The starting design was a 71-residue minibinder against a glycolipid transfer protein domain-containing protein from Lophotrochozoa.

Target sequence: MEEFNSKAKHDFDLEVVLDALKKCRINDDTILMSEYLRAYRELCRFFKLTGRLFGFVARDLEGKMTIIEKHRNIDKDNHYDSVQSILRYETDQGTAKVKGEFPSGSRTLLRLHHAFEFIMAFMKRIREGPENDKTSKVAAEVYKNTLAHHHPWPVQKMALLAVHLLPAKKQLIDVMCKHDYERVMDLLNEVITYGQPIYDITQRVYADYDLLHIP

Starting design: MLTKEEKLKRLDKTKKRRYKYFKKHLSKKEYKESVKDISAGIEFTAKMIRNGEYDAFSPNDFDIMLYYLYG

A model of the two together, with the target as the first chain:
């Protein structure tokens, strides 16, 4: 039963993603978690619109966001307000690598960070390619160049099978149809422009704390 | 090597464990949504098992995949 129904054209709005990313990086390249999660939450709404299997993917990402929100709610001293403060605090506490049912913010955010690289690269390829491009081929290439590096080979096999369930590019653009085609292309470009520095800064912060390789 | 039947049995065990966890820890609304989302992944995995896509997986590789996907 495919009934997503919407009350209007659709709920996903790429302008919400852009607004959040514009507000996410502030003075001294501090990356605000509230805006990072707001952008990410809207991106997950997009995944849910692309098909039933991608609702499963979105739910996994939402689970990670919920873990970070739990940390933020428990912590009364605002240590979880930015990427930088999370990593500093958890390193100081010796908790950055905690796993299990309530993993560290550092471990959890790293997974979102890896997925964000894939998402940004995929959006870039969608913007740059022809309208009838084969999205499964694009997704497979982007996955191999980004997120696959962080997955054991059995997961890579599964991911490369799953990309064949992606709709065609035209259908992906139709999900963004709240705006006309030219506006969607401009928004994709702006999202990438503001998103890339957020990825790069986060990568650098993780490297500085020697946390890039948390298993 | 696991047979397709053995892989499907491990997948079913994983499904049951996740549904039991959700029922214990989530509200009724959250449970319904979680089951809906996971069932899509479970169905896809089962289809790939039946199609032979995992025939070359060692038992350990198959379990790694299930853990990454489903916890």
């Amino acid at each position: 039963m495919e009934e997503f129904n919407s009350k209007a054209k659709h709920d996903f709005d790429l302008e919400v993603v852009l607004d959040a990313l514009k507000k996410c990086r502030i003075n001294d390249d501090t990356i605000l978690m509230s805006e990072y999660l707001r952008a990410y939450r809207e991106l997950c709404r997009f995944f849910k619109l692309t098909g039933r299997l991608f609702g499963f993917v979105a739910r996994d990402l939402e689970g990670k966001m919920t873990i970070i929100e739990k940390h933020r709610n428990i912590d009364k001293d605002n240590h979880y307000d930015s990427v930088q403060s999370i990593l500093r605090y958890e390193t100081d506490q010796g908790t950055a690598k905690v796993k299990g049912e309530f993993p560290s913010g550092s471990r959890t955010l790293l997974r979102l960070h890896h997925a964000f690289e894939f998402i940004m690269a995929f959006m870039k390829r969608i913007r740059e390619g022809p309208e009838n491009d084969k999205t499964s081929k694009v997704a497979a290439e982007v996955y191999k160049n980004t997120l696959a590096h962080h997955h054991p080979w059995p997961v890579q096999k599964m991911a490369l099978l799953a990309v064949h369930l992606l709709p065609a590019k035209k259908q992906l653009i139709d999900v963004m149809c709240k705006h006309d085609y030219e506006r969607v292309m401009d928004l994709l470009n702006e999202v990438i422009t503001y998103g890339q520095p957020i990825y790069d800064i986060t990568q650098r912060v993780y490297a500085d704390y020697d946390l890039l390789h948390i298993p | 090597m696991l047979t397709k039947e053995e892989k499907l049995k491990r997948l079913d065990k994983t499904k049951k464990r996740r549904y039991k966890y959700f029922k214990k820890h989530l509200s009724k609304k959250e449970y319904k949504e979680s089951v809906k989302d996971i069932s899509a992944g479970i169905e896809f995995t089962a289809k790939m098992i039946r199609n032979g896509e995992y025939d070359a997986f060692s038992p350990n590789d198959f379990d790694i995949m299930l853990y990454y996907l489903y916890g």

The binder's second helix lay across target Arg52, Phe56 and Arg59 and set its own Phe44 into a hydrophobic patch. The following loop and third helix covered the target from His151 to Leu161. All structures and outcomes here were computed, and none was confirmed by experiment.

In step 1, changing binder phenylalanine 44 to tyrosine was likely a large setback. Phe44 had nestled among target Leu53, Met158, Leu161, Ala162 and Leu165, whereas the variant could not be placed reliably. The added hydroxyl was presumably costly to bury among side chains that offered it no good hydrogen bond. The starting design remained the running best.

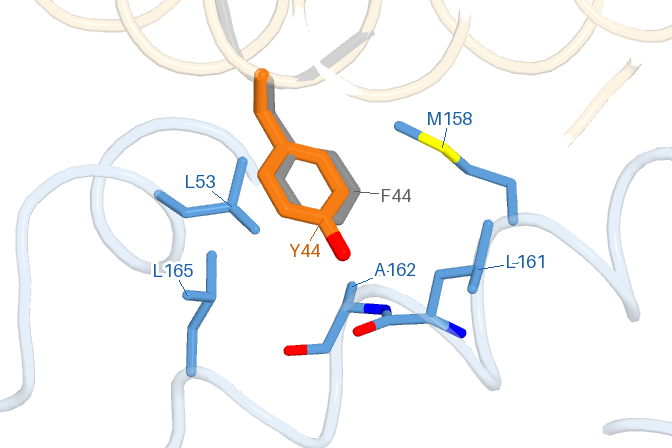
Phenylalanine 44 (gray) to tyrosine (orange), overlaid on the earlier pose, with target Leu53, Met158, Leu161, Ala162 and Leu165 in blue. Throughout, dashed lines are the polar contacts of just the one model drawn; the description keeps to bonds found in a majority of the models.

In step 2, serine 34 to threonine probably made no difference to predicted binding and was not kept. Ser34 had touched target Arg59 and hydrogen-bonded to it. Threonine kept the contact without the bond, suggesting that this bond contributed little.

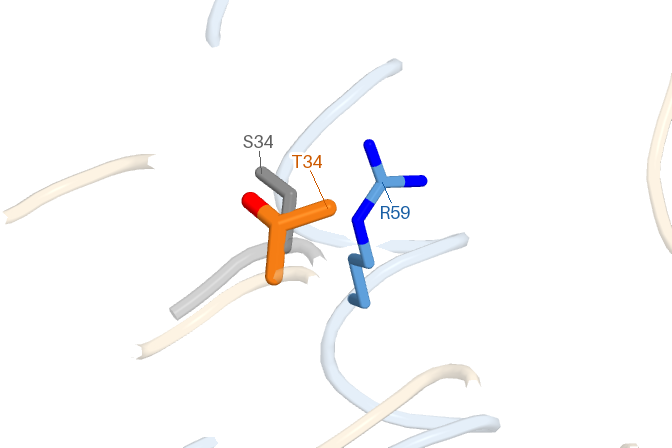
Serine 34 to threonine, beside target Arg59.

The alanine 56 to glutamate variant of step 3 was a keeper, predicted to bind better. Alanine, in the binder's loop, had made no steady target contact, while the longer, negatively charged glutamate formed a salt bridge with target Lys157, a plausible source of the gain. That lysine also gained a backbone hydrogen bond from binder Glu53 and lost contact with binder Tyr54. This became the running best.

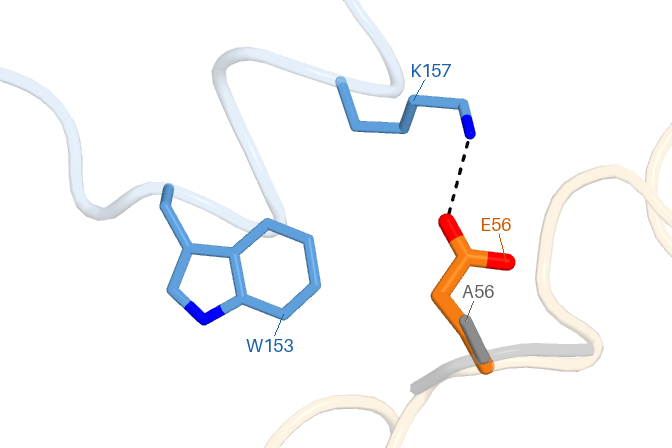
Alanine 56 to glutamate, with target Trp153 and Lys157.

Step 4 paired phenylalanine 57 to histidine with leucine 69 to glutamate, and was likely a large setback. His57 retained the loop's contacts with target Trp153, Pro154 and Lys157. In the third helix, position 69 stayed against target Met158 but exchanged target Phe56 for Val155, and elsewhere binder Ser39 lost its hydrogen bond to target Arg52. A charge against nonpolar surface may have been costly, but neither edit was tested alone. Both were dropped.

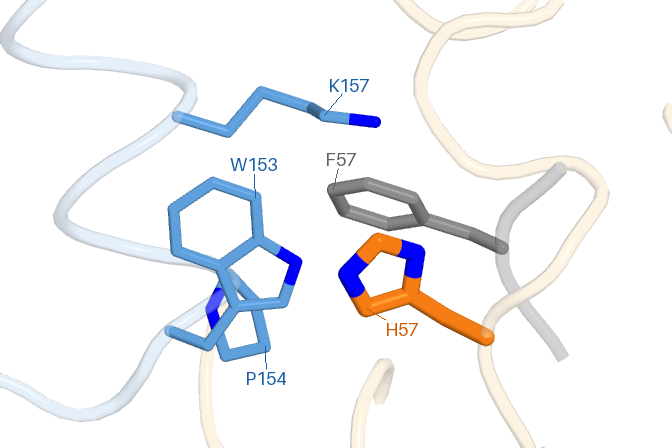
Phenylalanine 57 to histidine, with target Trp153, Pro154 and Lys157.

In step 5, serine 34 to histidine together with isoleucine 38 to tyrosine probably improved modelled binding by a wide margin. In the second helix, His34 rested against target Arg59, which serine had only grazed in the running best, and Tyr38 took over isoleucine's contact with target Phe56. Binder Tyr54 also returned to target Lys157. Flat rings may have covered the arginine and phenylalanine better, although the credit could not be divided. Both edits were carried forward.

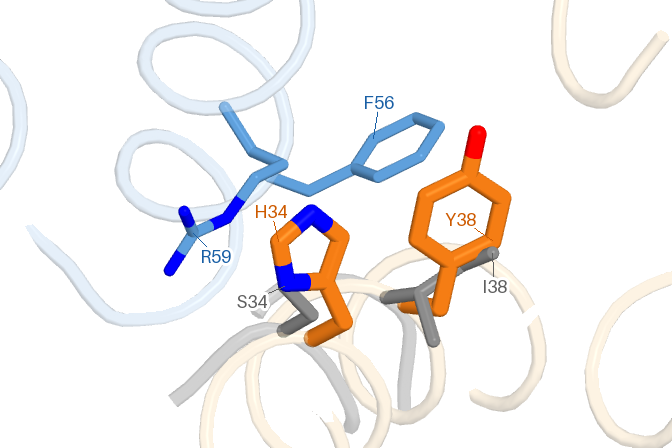
Serine 34 to histidine and isoleucine 38 to tyrosine, with target Phe56 and Arg59.

The tyrosine 68 to tryptophan variant of step 6 brought no predicted gain or loss. From the third helix, both rings lay against target His151, Pro152 and Val155, but tryptophan lacked tyrosine's hydrogen bond to the histidine. The shared packing seemed to matter more than that bond, and Tyr68 stayed.

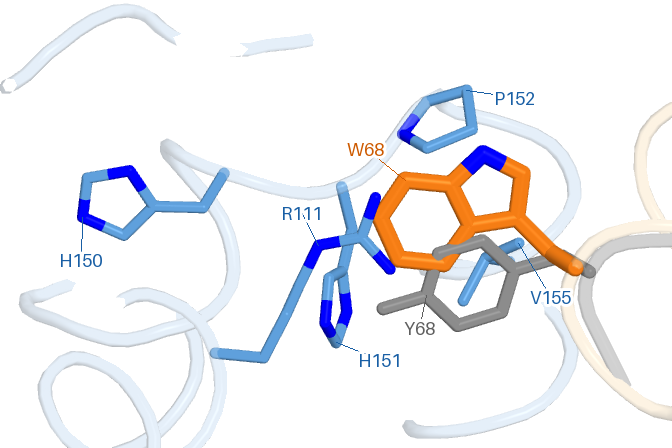
Tyrosine 68 to tryptophan, with target His151, Pro152, Val155 and their neighbors.

In step 7, aspartate 37 to arginine was likely a severe setback and was discarded. Asp37, in the second helix, had formed a salt bridge with target Arg59. Arginine still touched target Gly55 but lost the bridge and sat near the like charge of target Lys48. Binder Arg18 also came close to target Arg59, and the bridge from binder Glu43 to target Arg52 disappeared. This basic stretch of the target appeared to repel added positive charge.

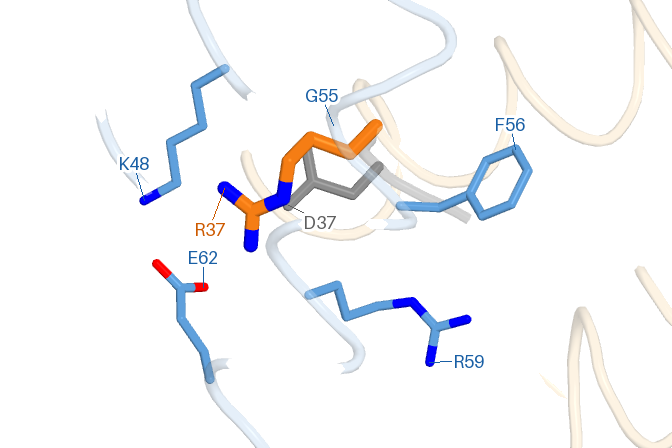
Aspartate 37 to arginine, with target Lys48, Gly55, Phe56, Arg59 and Glu62.

In step 8, alanine 40 to isoleucine with methionine 65 to glutamine probably impaired predicted binding greatly. Ala40 had touched target Arg52, and Met65 had lain on target Pro154 and Met158. The variant had no dependable placement, so its contacts offered no explanation. Crowding in the second helix and added polarity in the third were both possible causes. Neither edit was kept.

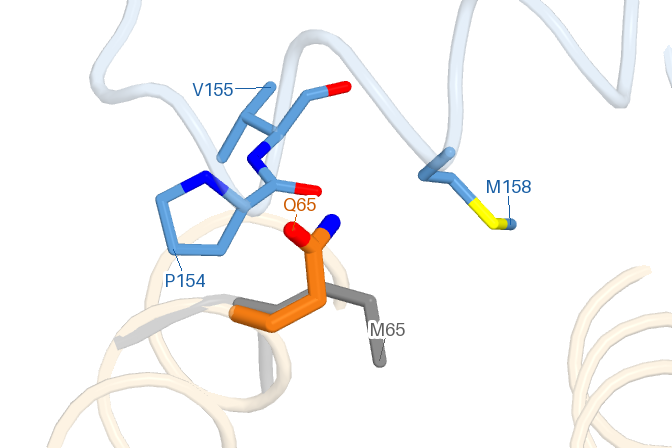
Methionine 65 to glutamine, overlaid on the earlier pose, with target Pro154, Val155 and Met158.

The phenylalanine 44 to methionine variant of step 9 was dropped, being predicted to bind far worse. Methionine reached most of the same hydrophobic patch but missed target Leu165. Binder Tyr54 also left target Lys157 and Leu161, and binder Asp61 lost its hydrogen bond to target Trp153. A flexible nonpolar chain apparently could not fill the patch as the rigid ring had.

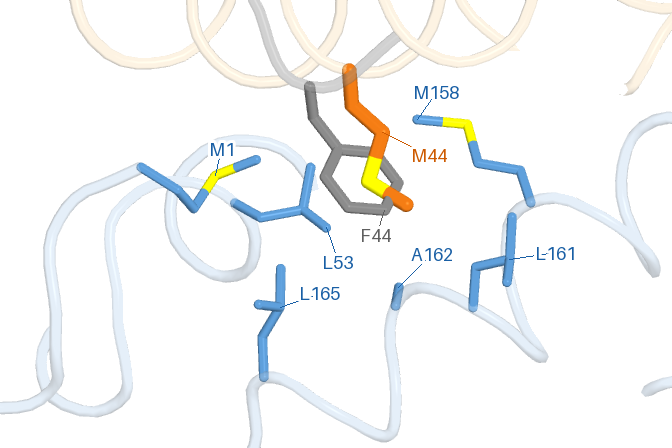
Phenylalanine 44 to methionine, with target Leu53, Met158, Leu161, Ala162 and Leu165.

Step 10 combined aspartate 37 to glutamine with glutamate 53 to valine, and was likely a major setback. The original acids had formed salt bridges with target Arg59 and Lys157, respectively, and the variant's position on the target was uncertain. Removing both charges may have weakened the attraction, though either edit could have dominated. The running best was unchanged.

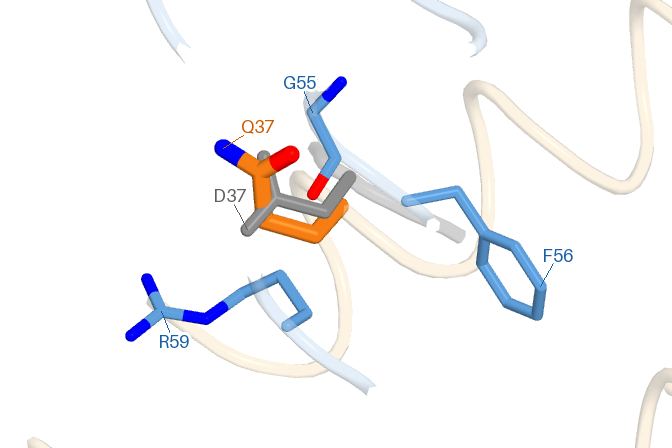
Aspartate 37 to glutamine, with target Gly55, Phe56 and Arg59.

In step 11, tyrosine 54 to leucine probably improved modelled binding, and it entered the running best. Tyrosine had leaned from the loop onto target Lys157 and Leu161, whereas leucine met target Met158. Binder Thr45, Glu56 and Ile64 gained contacts with target Met158, Trp153 and Pro154, respectively. The smaller side chain may have allowed a closer fit, outweighing the loss of the salt bridge from binder Glu53 and the hydrogen bond from binder Asp61.

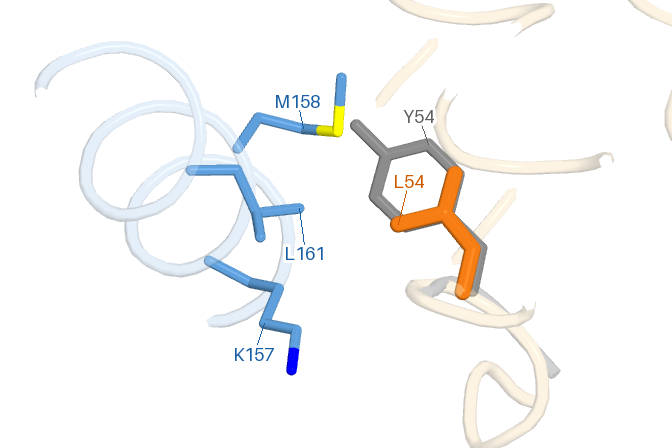
Tyrosine 54 to leucine, with target Lys157, Met158 and Leu161.

The tyrosine 38 to tryptophan variant of step 12 showed neither gain nor loss in predicted binding. Either ring rested on target Phe56, and the larger one found no new partner, so tyrosine seemed to cover the available surface already. Tyr38 was retained.

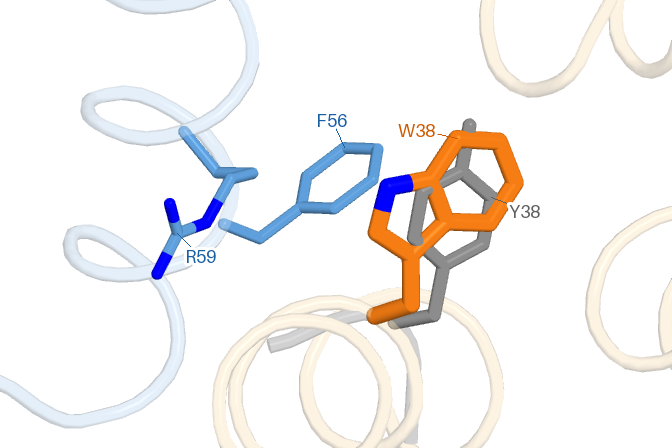
Tyrosine 38 to tryptophan, with target Phe56 and Arg59.

In step 13, isoleucine 64 to tyrosine was likely a wash. Ile64, in the third helix, had touched target Pro152 and Pro154. Tyrosine kept only the former, and binder Tyr68 no longer packed against target His151. These contacts may have been minor, or the broader ring may have compensated. Ile64 stayed.

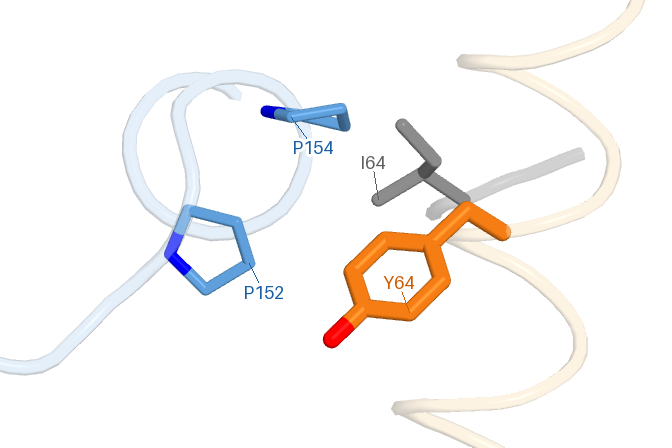
Isoleucine 64 to tyrosine, with target Pro152 and Pro154.

In step 14, phenylalanine 57 to methionine with serine 58 to threonine probably left predicted binding unchanged. Met57 preserved the loop's contacts with target Trp153, Pro154 and Lys157, while neither residue at position 58 steadily touched the target. An aromatic ring therefore seemed dispensable at position 57. The pair was not carried forward.

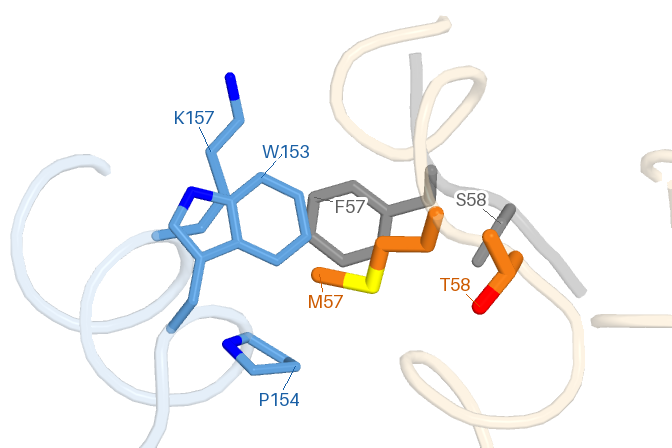
Phenylalanine 57 to methionine and serine 58 to threonine, with target Trp153, Pro154 and Lys157.

The step 15 variant, glutamate 53 to leucine with phenylalanine 57 to isoleucine, was dropped, with far worse predicted binding. Leu53 stayed against target Leu161 and added a backbone hydrogen bond to target Lys157. Ile57 kept target Trp153 but lost Pro154 and Lys157, and binder Glu56 and Ile64 lost their contacts with target Trp153 and Pro154, respectively. The shorter, branched isoleucine may have lacked reach, but its effect was not isolated.

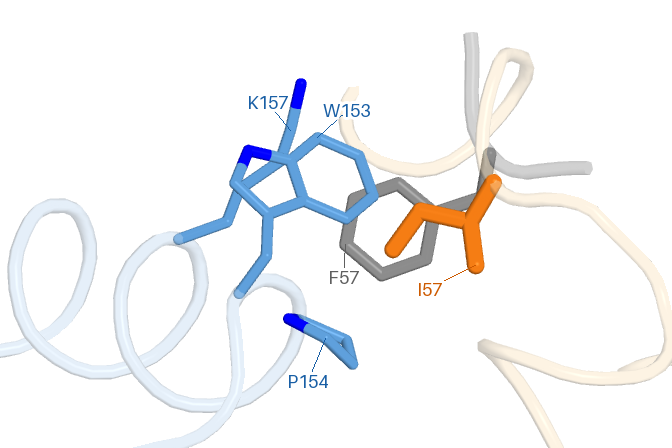
Phenylalanine 57 to isoleucine, with target Trp153, Pro154 and Lys157.

The best design overall was that of step 11, carrying His34, Tyr38, Leu54 and Glu56. It was predicted to bind far better than the start, and its interface was modelled with confidence.

Final design: MLTKEEKLKRLDKTKKRRYKYFKKHLSKKEYKEHVKDYSAGIEFTAKMIRNGELDEFSPNDFDIMLYYLYG

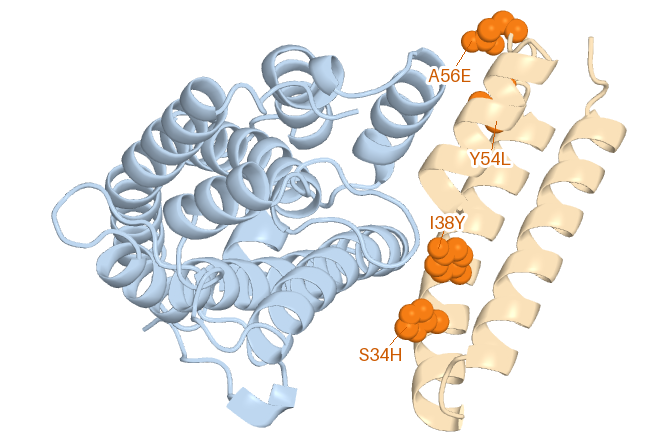
The final complex, with the target pale blue, the binder pale orange and the side chains that differ from the start as orange spheres.

Taken together, the predictions favored a hydrophobic center flanked by acids facing the target's basic residues. Binder position 44 called for phenylalanine in the patch around target Leu53, Met158 and Leu165, supported by leucine in preference to tyrosine at position 54. Binder Asp37 and Glu56 suited target Arg59 and Lys157, and binder His34 and Tyr38, as a pair, suited target Arg59 and Phe56. Binder position 57 did well with phenylalanine or methionine, nonpolar side chains long enough to span target Trp153, Pro154 and Lys157. Extra bulk at binder positions 38, 64 and 68 was tolerated but added nothing.

The predictions disfavored tyrosine or methionine at binder position 44 and a positive charge at 37. Paired edits gave less specific warnings against polar replacements at 57, 65 and 69, isoleucine at 40 or 57, and removing the acids at 37 and 53.